User: The target is the bacterial UPF0235 protein ENN18_04620.

Target sequence: MFLQPSTDGVLLRVYVQPKASREGIAGYHGDALKIRLKAPPVEGEANAACIRFLASLFGLPQTNLSIKTGHKSRLKLIEMEGVSIEEIRKVIVAQPALSS

Starting nanobody, numbered sequentially along the chain: QVQLQESGGGSVQAGGSLKLSCAASGRTDDINLMGWFRQAPGQDREFVATINRYLAARYADSVKGRFTISRDNAKNTGYLQMNSLKPEDTAVYYCAATSGIESRRAEDYDYWGQGTQVTVSS

Structure prediction before any mutation:
Amino acid sequence: MFLQPSTDGVLLRVYVQPKASREGIAGYHGDALKIRLKAPPVEGEANAACIRFLASLFGLPQTNLSIKTGHKSRLKLIEMEGVSIEEIRKVIVAQPALSS
Amino acid sequence: QVQLQESGGGSVQAGGSLKLSCAASGRTDDINLMGWFRQAPGQDREFVATINRYLAARYADSVKGRFTISRDNAKNTGYLQMNSLKPEDTAVYYCAATSGIESRRAEDYDYWGQGTQVTVSS
């Protein structure tokens, strides 16, 4: 599934859709949470935007997030420290794109 | 400019509950964080809880499990449900808001209400 516990936090699988007009959660892409980002499809910019968006979404410092896999891929595995899987799930299920 | 108005304060006995409200008006579209701080007599202002526009909530350790922060973005209103109240919770509770990033520091909040008194008797 797109959420898994890890030793130091939570692993989140995301699928990044770049060049969006609005940033936000956009449903699912297979086993990944689909997110839209304004950033262009350029690795450094898309990766930085992904970290900024997820940090803002979950109310975490950016330094608590890292990309574990998928630096050059739209499909990314993100590690988030200092947060429980239950906390992350509560935020995700509250988003309008996933609750309809 | 954003204006914040608290309501719901009062007196209760230990173990009781209160729900505080914070109505935001003005240019509310840019508010990211809504939070609650409190100040007891003779003490510094203390972080209680914050909730961002995506509904991620954070709590001071002293209130975890007893207090629940929430917000209704359509109404531009934040809430603090306070259960299992203790005399140590007695304070003036302030609503605060900012367009900024996550913070537990009062200095990072741009807008403040006037405060509402919560008194918890033994």

Expert: All structures and binding effects discussed here are computed, not measured.

User: What happens with the binder swaps Ala56 to Lys and Glu102 to Asp?

Expert: The pair is predicted to be very damaging and is dropped. Originally, Ala56 in CDR2 rests against target Phe58, and Glu102 in CDR3 against target Gly59. The variant has no reliable pose, and this round cannot separate the two swaps.

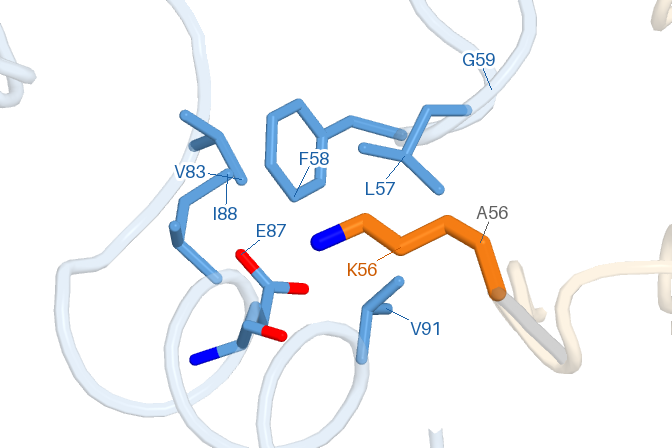
Ala56 to Lys, overlaid on the earlier pose near target Phe58, with the old side chain gray, the new one orange and target residues blue. Throughout, dashed lines are the polar contacts of just the one model drawn; the description keeps to bonds found in a majority of the models.

User: How about Tyr54 to Phe with Arg58 to Phe?

Expert: This variant badly underperforms the starting design in silico. In CDR2, Tyr54 lies against target Ser56 and Leu57, while Arg58 hydrogen-bonds to the backbone of target Phe58. With both replaced, the binder cannot be placed confidently, so the start stands.

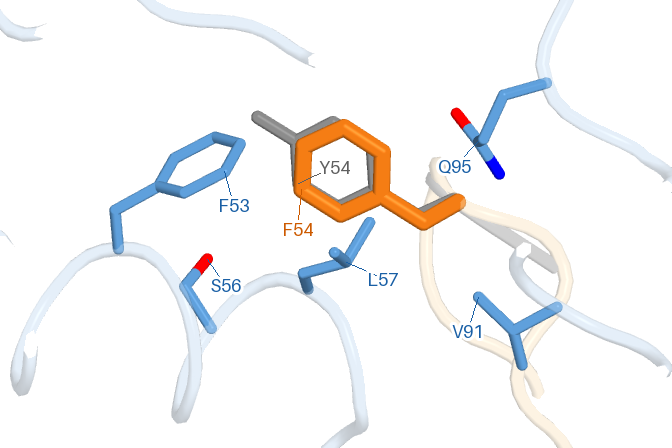
Tyr54 to Phe, overlaid on the earlier pose near target Ser56, Leu57 and Gln95.

User: And Leu55 to Tyr?

Expert: That gives a better predicted binder. Leu55 in CDR2 only grazes target Val91 and Ala94, whereas tyrosine settles against Ala94. Its longer, flat side chain probably reaches this helix more easily. Tyr55 is carried forward.

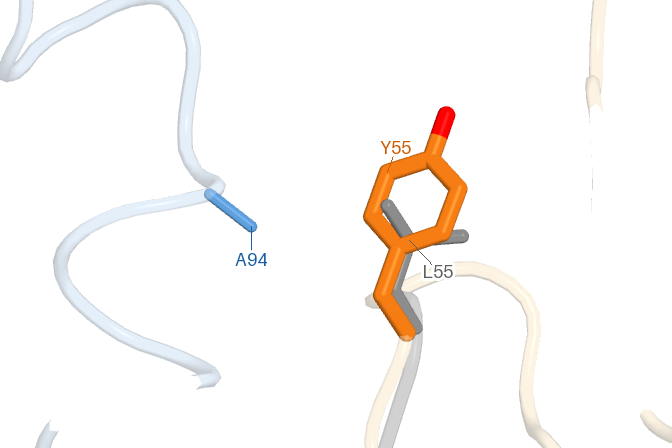
Leu55 to Tyr beside target Ala94.

User: What does Ala56 to Ser do?

Expert: It is computed to be highly unfavorable against the best design so far. Alanine's methyl group sits on target Phe58, but serine yields no dependable pose. A hydroxyl may be costly to bury against that nonpolar residue. Alanine stays.

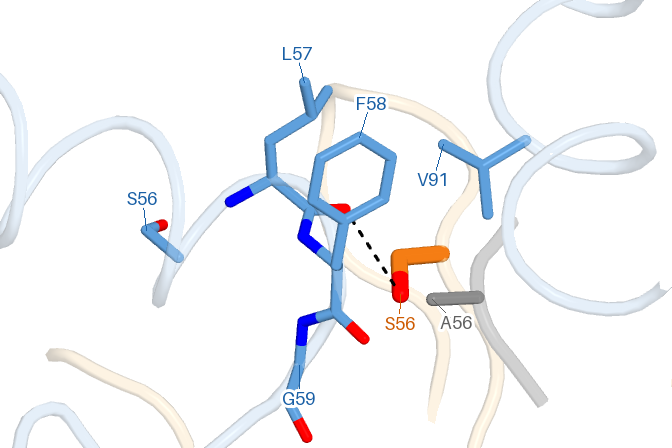
Ala56 to Ser near target Leu57, Phe58 and Val91.

User: What about Tyr54 to Thr plus Arg58 to Tyr?

Expert: Together they make a far poorer predicted binder, and neither is kept. They alter both the ring lying on target Ser56 and Leu57 and the residue bonding to target Phe58. The resulting pose is uncertain, and neither swap can be blamed alone.

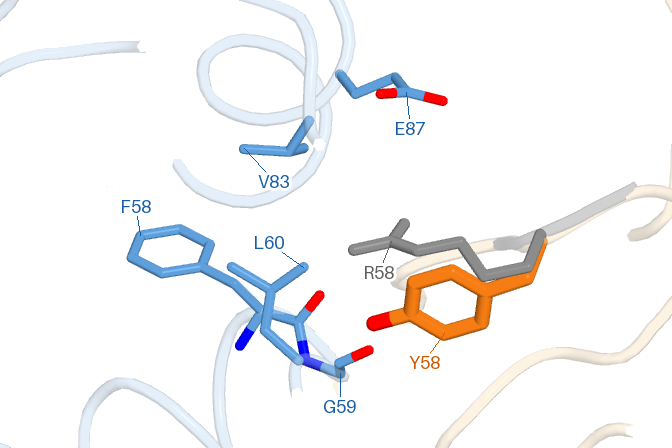
Arg58 to Tyr, overlaid on the earlier pose near target Phe58 and Gly59.

User: And Tyr54 to Phe by itself?

Expert: It is predicted to be severely damaging, leaving no trustworthy pose. Phenylalanine keeps the ring and loses only the hydroxyl, which suggests that group matters. The contacts do not show why, since Tyr54 hydrogen-bonds to target Gln95 through its own backbone.

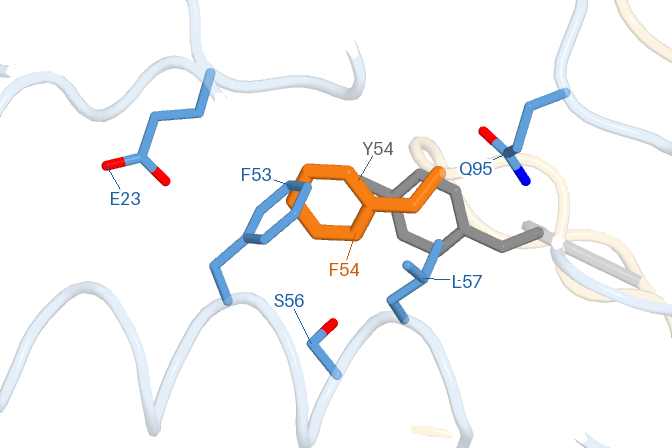
Tyr54 to Phe near target Ser56, Leu57 and Gln95.

User: How does Tyr54 to Ser fare?

Expert: It underperforms by a wide margin in silico, without a settled pose. Serine has a hydroxyl but presumably cannot cover target Ser56 and Leu57 as the ring does. Tyr54 remains.

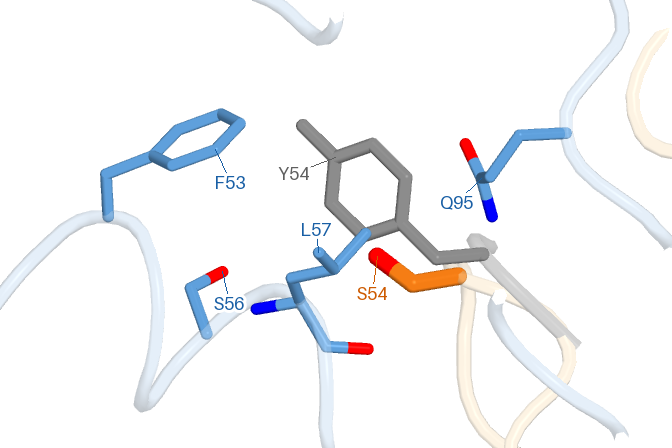
Tyr54 to Ser near target Phe53, Ser56 and Leu57.

User: What about Glu102 to Asp alone?

Expert: The swap is predicted to be tolerated, with essentially no change, so glutamate stays. Both acidic residues rest against target Gly59, despite their different lengths. This points to Lys56 as the likely problem in the first round, although that design lacked Tyr55.

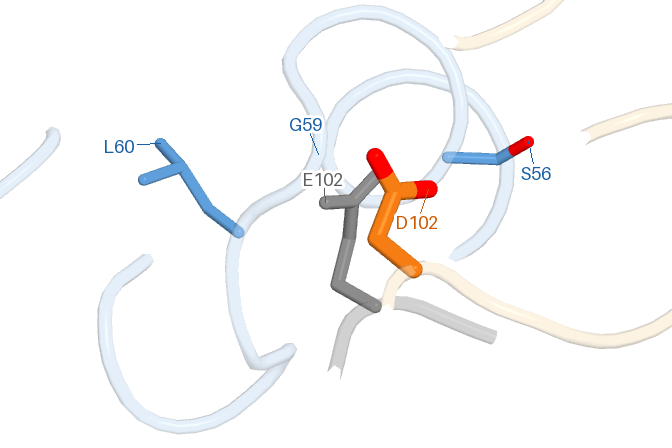
Glu102 to Asp near target Gly59 and Leu60.

User: And Ala56 to Val?

Expert: Valine is computed to be strongly unfavorable and is discarded. Alanine's contact with target Phe58 gives way to an uncertain pose. Since valine is also nonpolar, its branched bulk may simply not fit.

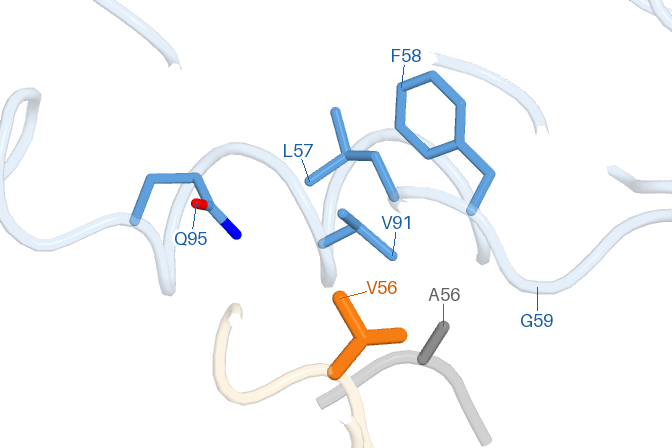
Ala56 to Val near target Phe58 and Val91.

User: What comes of Arg58 to Gly?

Expert: The result is a much poorer predicted binder, so arginine stays. Arg58 bonds to the backbone of target Phe58, while the glycine variant cannot be positioned reliably. Removing the side chain may cost an anchor and loosen CDR2.

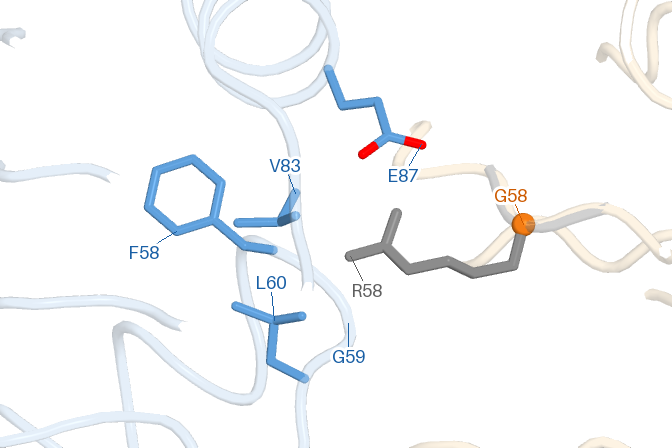
Arg58 to Gly, overlaid on the earlier pose near target Phe58, Gly59 and Glu87.

User: How about Asn52 to Leu?

Expert: This is predicted to be very damaging and is not kept. Asn52 in CDR2 hydrogen-bonds to the backbone of target Ser56. Leucine is similar in size but lacks the polar amide, which may be why no convincing pose emerges.

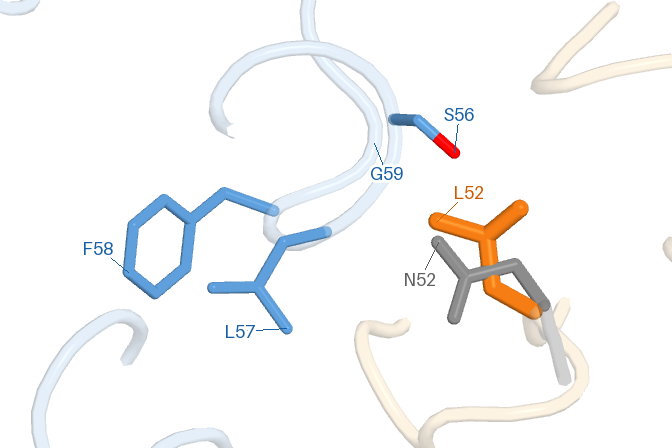
Asn52 to Leu, overlaid on the earlier pose near target Ser56 and Leu57.

User: And Asn32 to Tyr?

Expert: It outperforms the best design so far in silico and is carried forward. Asn32 in CDR1 has no lasting contact, but tyrosine lies against target Ser56 and hydrogen-bonds to its backbone, probably thanks to its greater reach. Binder Arg58 also gains a bond to the backbone of target Gly59.

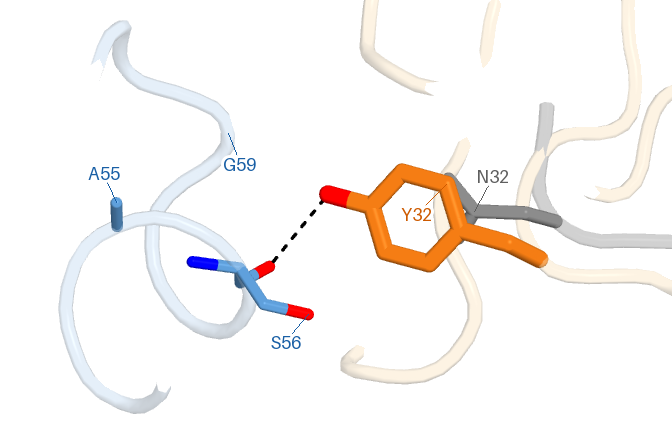
Asn32 to Tyr near target Ala55, Ser56 and Gly59.

User: What happens with Ile101 to Pro and Glu102 to Thr?

Expert: The pair is predicted to be highly advantageous, and both CDR3 swaps are kept. The contacts do not explain the gain: neither residue at 101 steadily touches the target, and Thr102 meets target Gly59 as glutamate does. Proline might stiffen the loop, or compact, uncharged threonine might fit better, but neither effect is isolated.

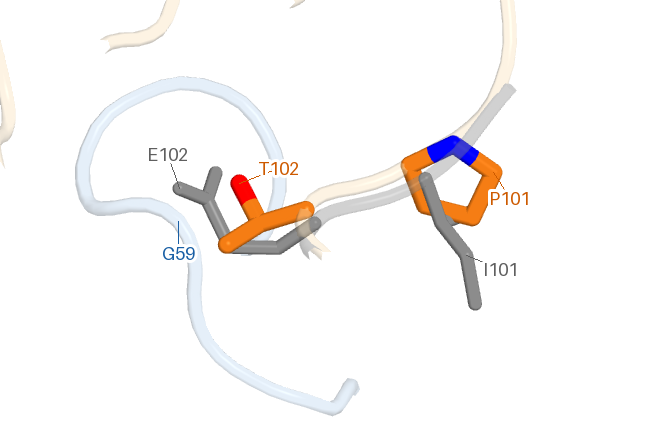
Ile101 to Pro and Glu102 to Thr beside target Gly59.

User: What does Tyr32 to Leu do?

Expert: It underperforms heavily in silico. Leucine makes no persistent contact, losing both the packing and the hydrogen bond at target Ser56. Nonpolar bulk alone seems insufficient here.

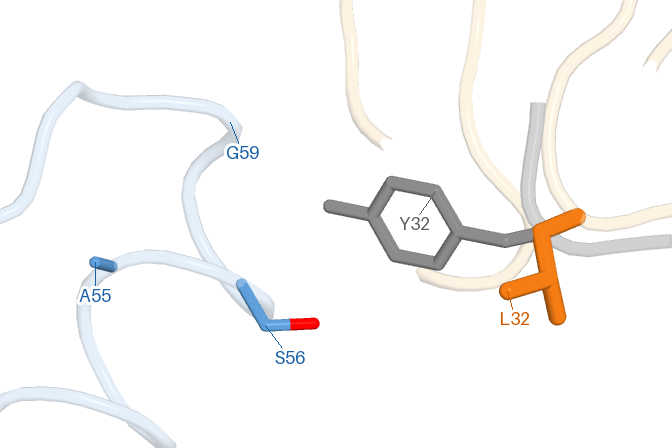
Tyr32 to Leu near target Ala55 and Ser56.

User: And Asn52 to Tyr?

Expert: That is computed to be very unfavorable. In the best design so far, Asn52 bonds to the backbones of target Ser56 and Leu57, whereas tyrosine leaves no credible pose. Its ring may crowd a spot suited to a small amide. Asn52 stays.

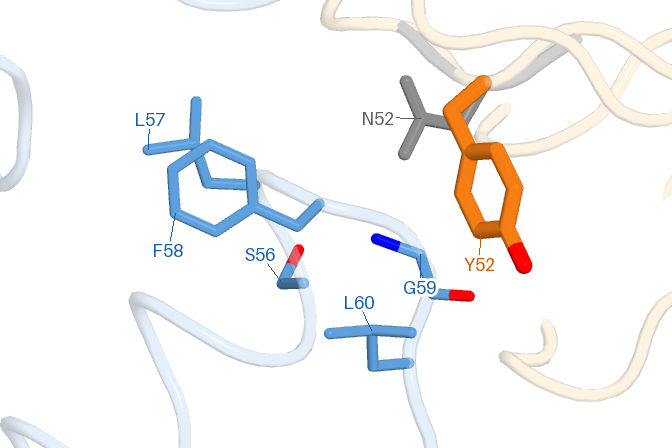
Asn52 to Tyr, overlaid on the earlier pose near target Ser56 and Leu57.

User: How does Tyr32 to Asn fare?

Expert: The reversion is a poorer predicted binder, so Tyr32 stays. Asparagine gives up the contacts with target Ser56, supporting the idea that this position needs both reach and a polar tip, even with the altered CDR3.

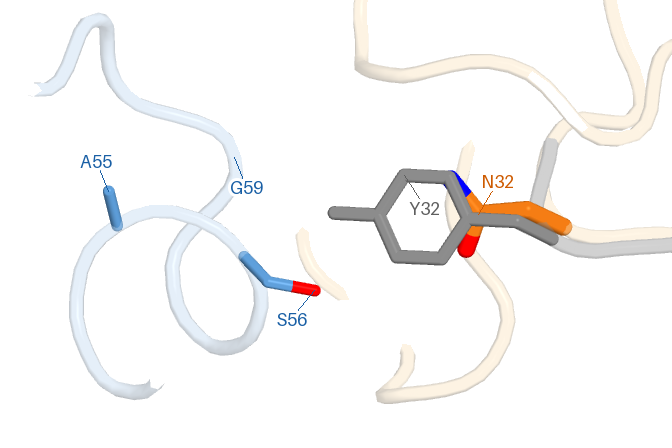
Tyr32 to Asn near target Ser56 and Gly59.

User: What about Ala56 to Pro?

Expert: Proline is predicted to be severely damaging and is dropped. Alanine fits against target Phe58, but this variant has no dependable placement. Proline may distort CDR2, and like every replacement tried here, it is larger than alanine.

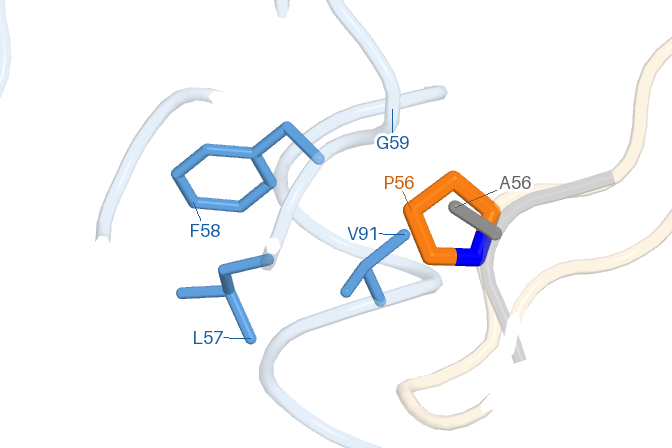
Ala56 to Pro, overlaid on the earlier pose near target Phe58 and Val91.

User: And Thr102 to Tyr?

Expert: It underperforms in silico, so threonine remains. Thr102 sits against target Gly59, which tyrosine only brushes. Glutamate and aspartate also hold that contact, suggesting that a bulky ring fits this loop poorly.

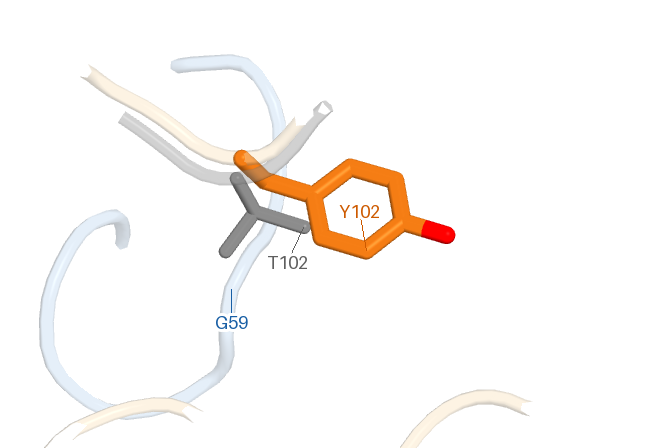
Thr102 to Tyr beside target Gly59.

User: What comes of Arg58 to Tyr alone?

Expert: It is computed to be unfavorable and is not kept. Tyrosine retains the hydrogen bond to the backbone of target Phe58 but loses the one to target Gly59. Arginine's several donors can probably bridge neighboring backbone oxygens better than a lone hydroxyl.

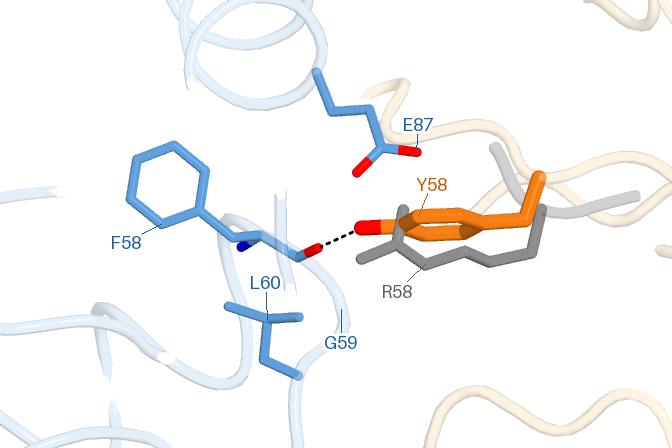
Arg58 to Tyr near target Phe58 and Gly59.

User: Which design is best overall, and what does this target want?

Expert: The best carries Asn32 to Tyr, Leu55 to Tyr, Ile101 to Pro and Glu102 to Thr. It is a far better predicted binder than the start, with a confidently modelled interface.

Final sequence: QVQLQESGGGSVQAGGSLKLSCAASGRTDDIYLMGWFRQAPGQDREFVATINRYYAARYADSVKGRFTISRDNAKNTGYLQMNSLKPEDTAVYYCAATSGPTSRRAEDYDYWGQGTQVTVSS

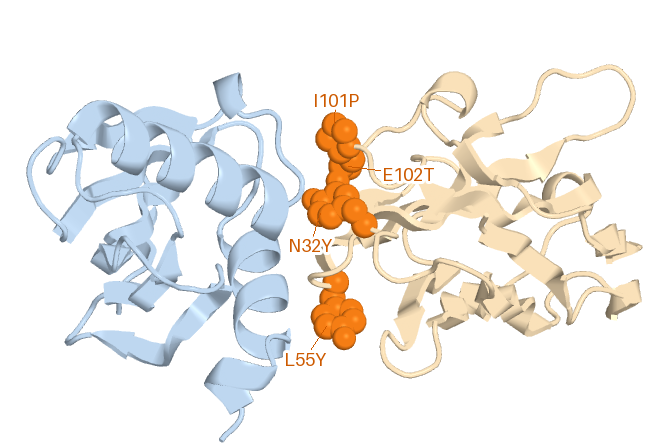
The whole final complex, with the target pale blue, the binder pale orange and side chains that differ from the start as orange spheres.

The predictions favor hydrogen bonds to the target backbone from Ser56 to Gly59, where a helix runs into a loop. The binder supplies them with a long, polar-tipped ring at Tyr32, a small amide at Asn52 and a flexible donor at Arg58.

For packing, they favor Tyr54 against target Ser56, Leu57 and Gln95, Tyr55 against target Ala94, and tiny Ala56 against target Phe58. In CDR3, Pro101 and Thr102 are favored as a pair, with threonine on target Gly59.

On the binder, they argue against enlarging Ala56, replacing Asn52 or Arg58, shortening Tyr32, putting a bulky ring at 102, or changing Tyr54 even to phenylalanine.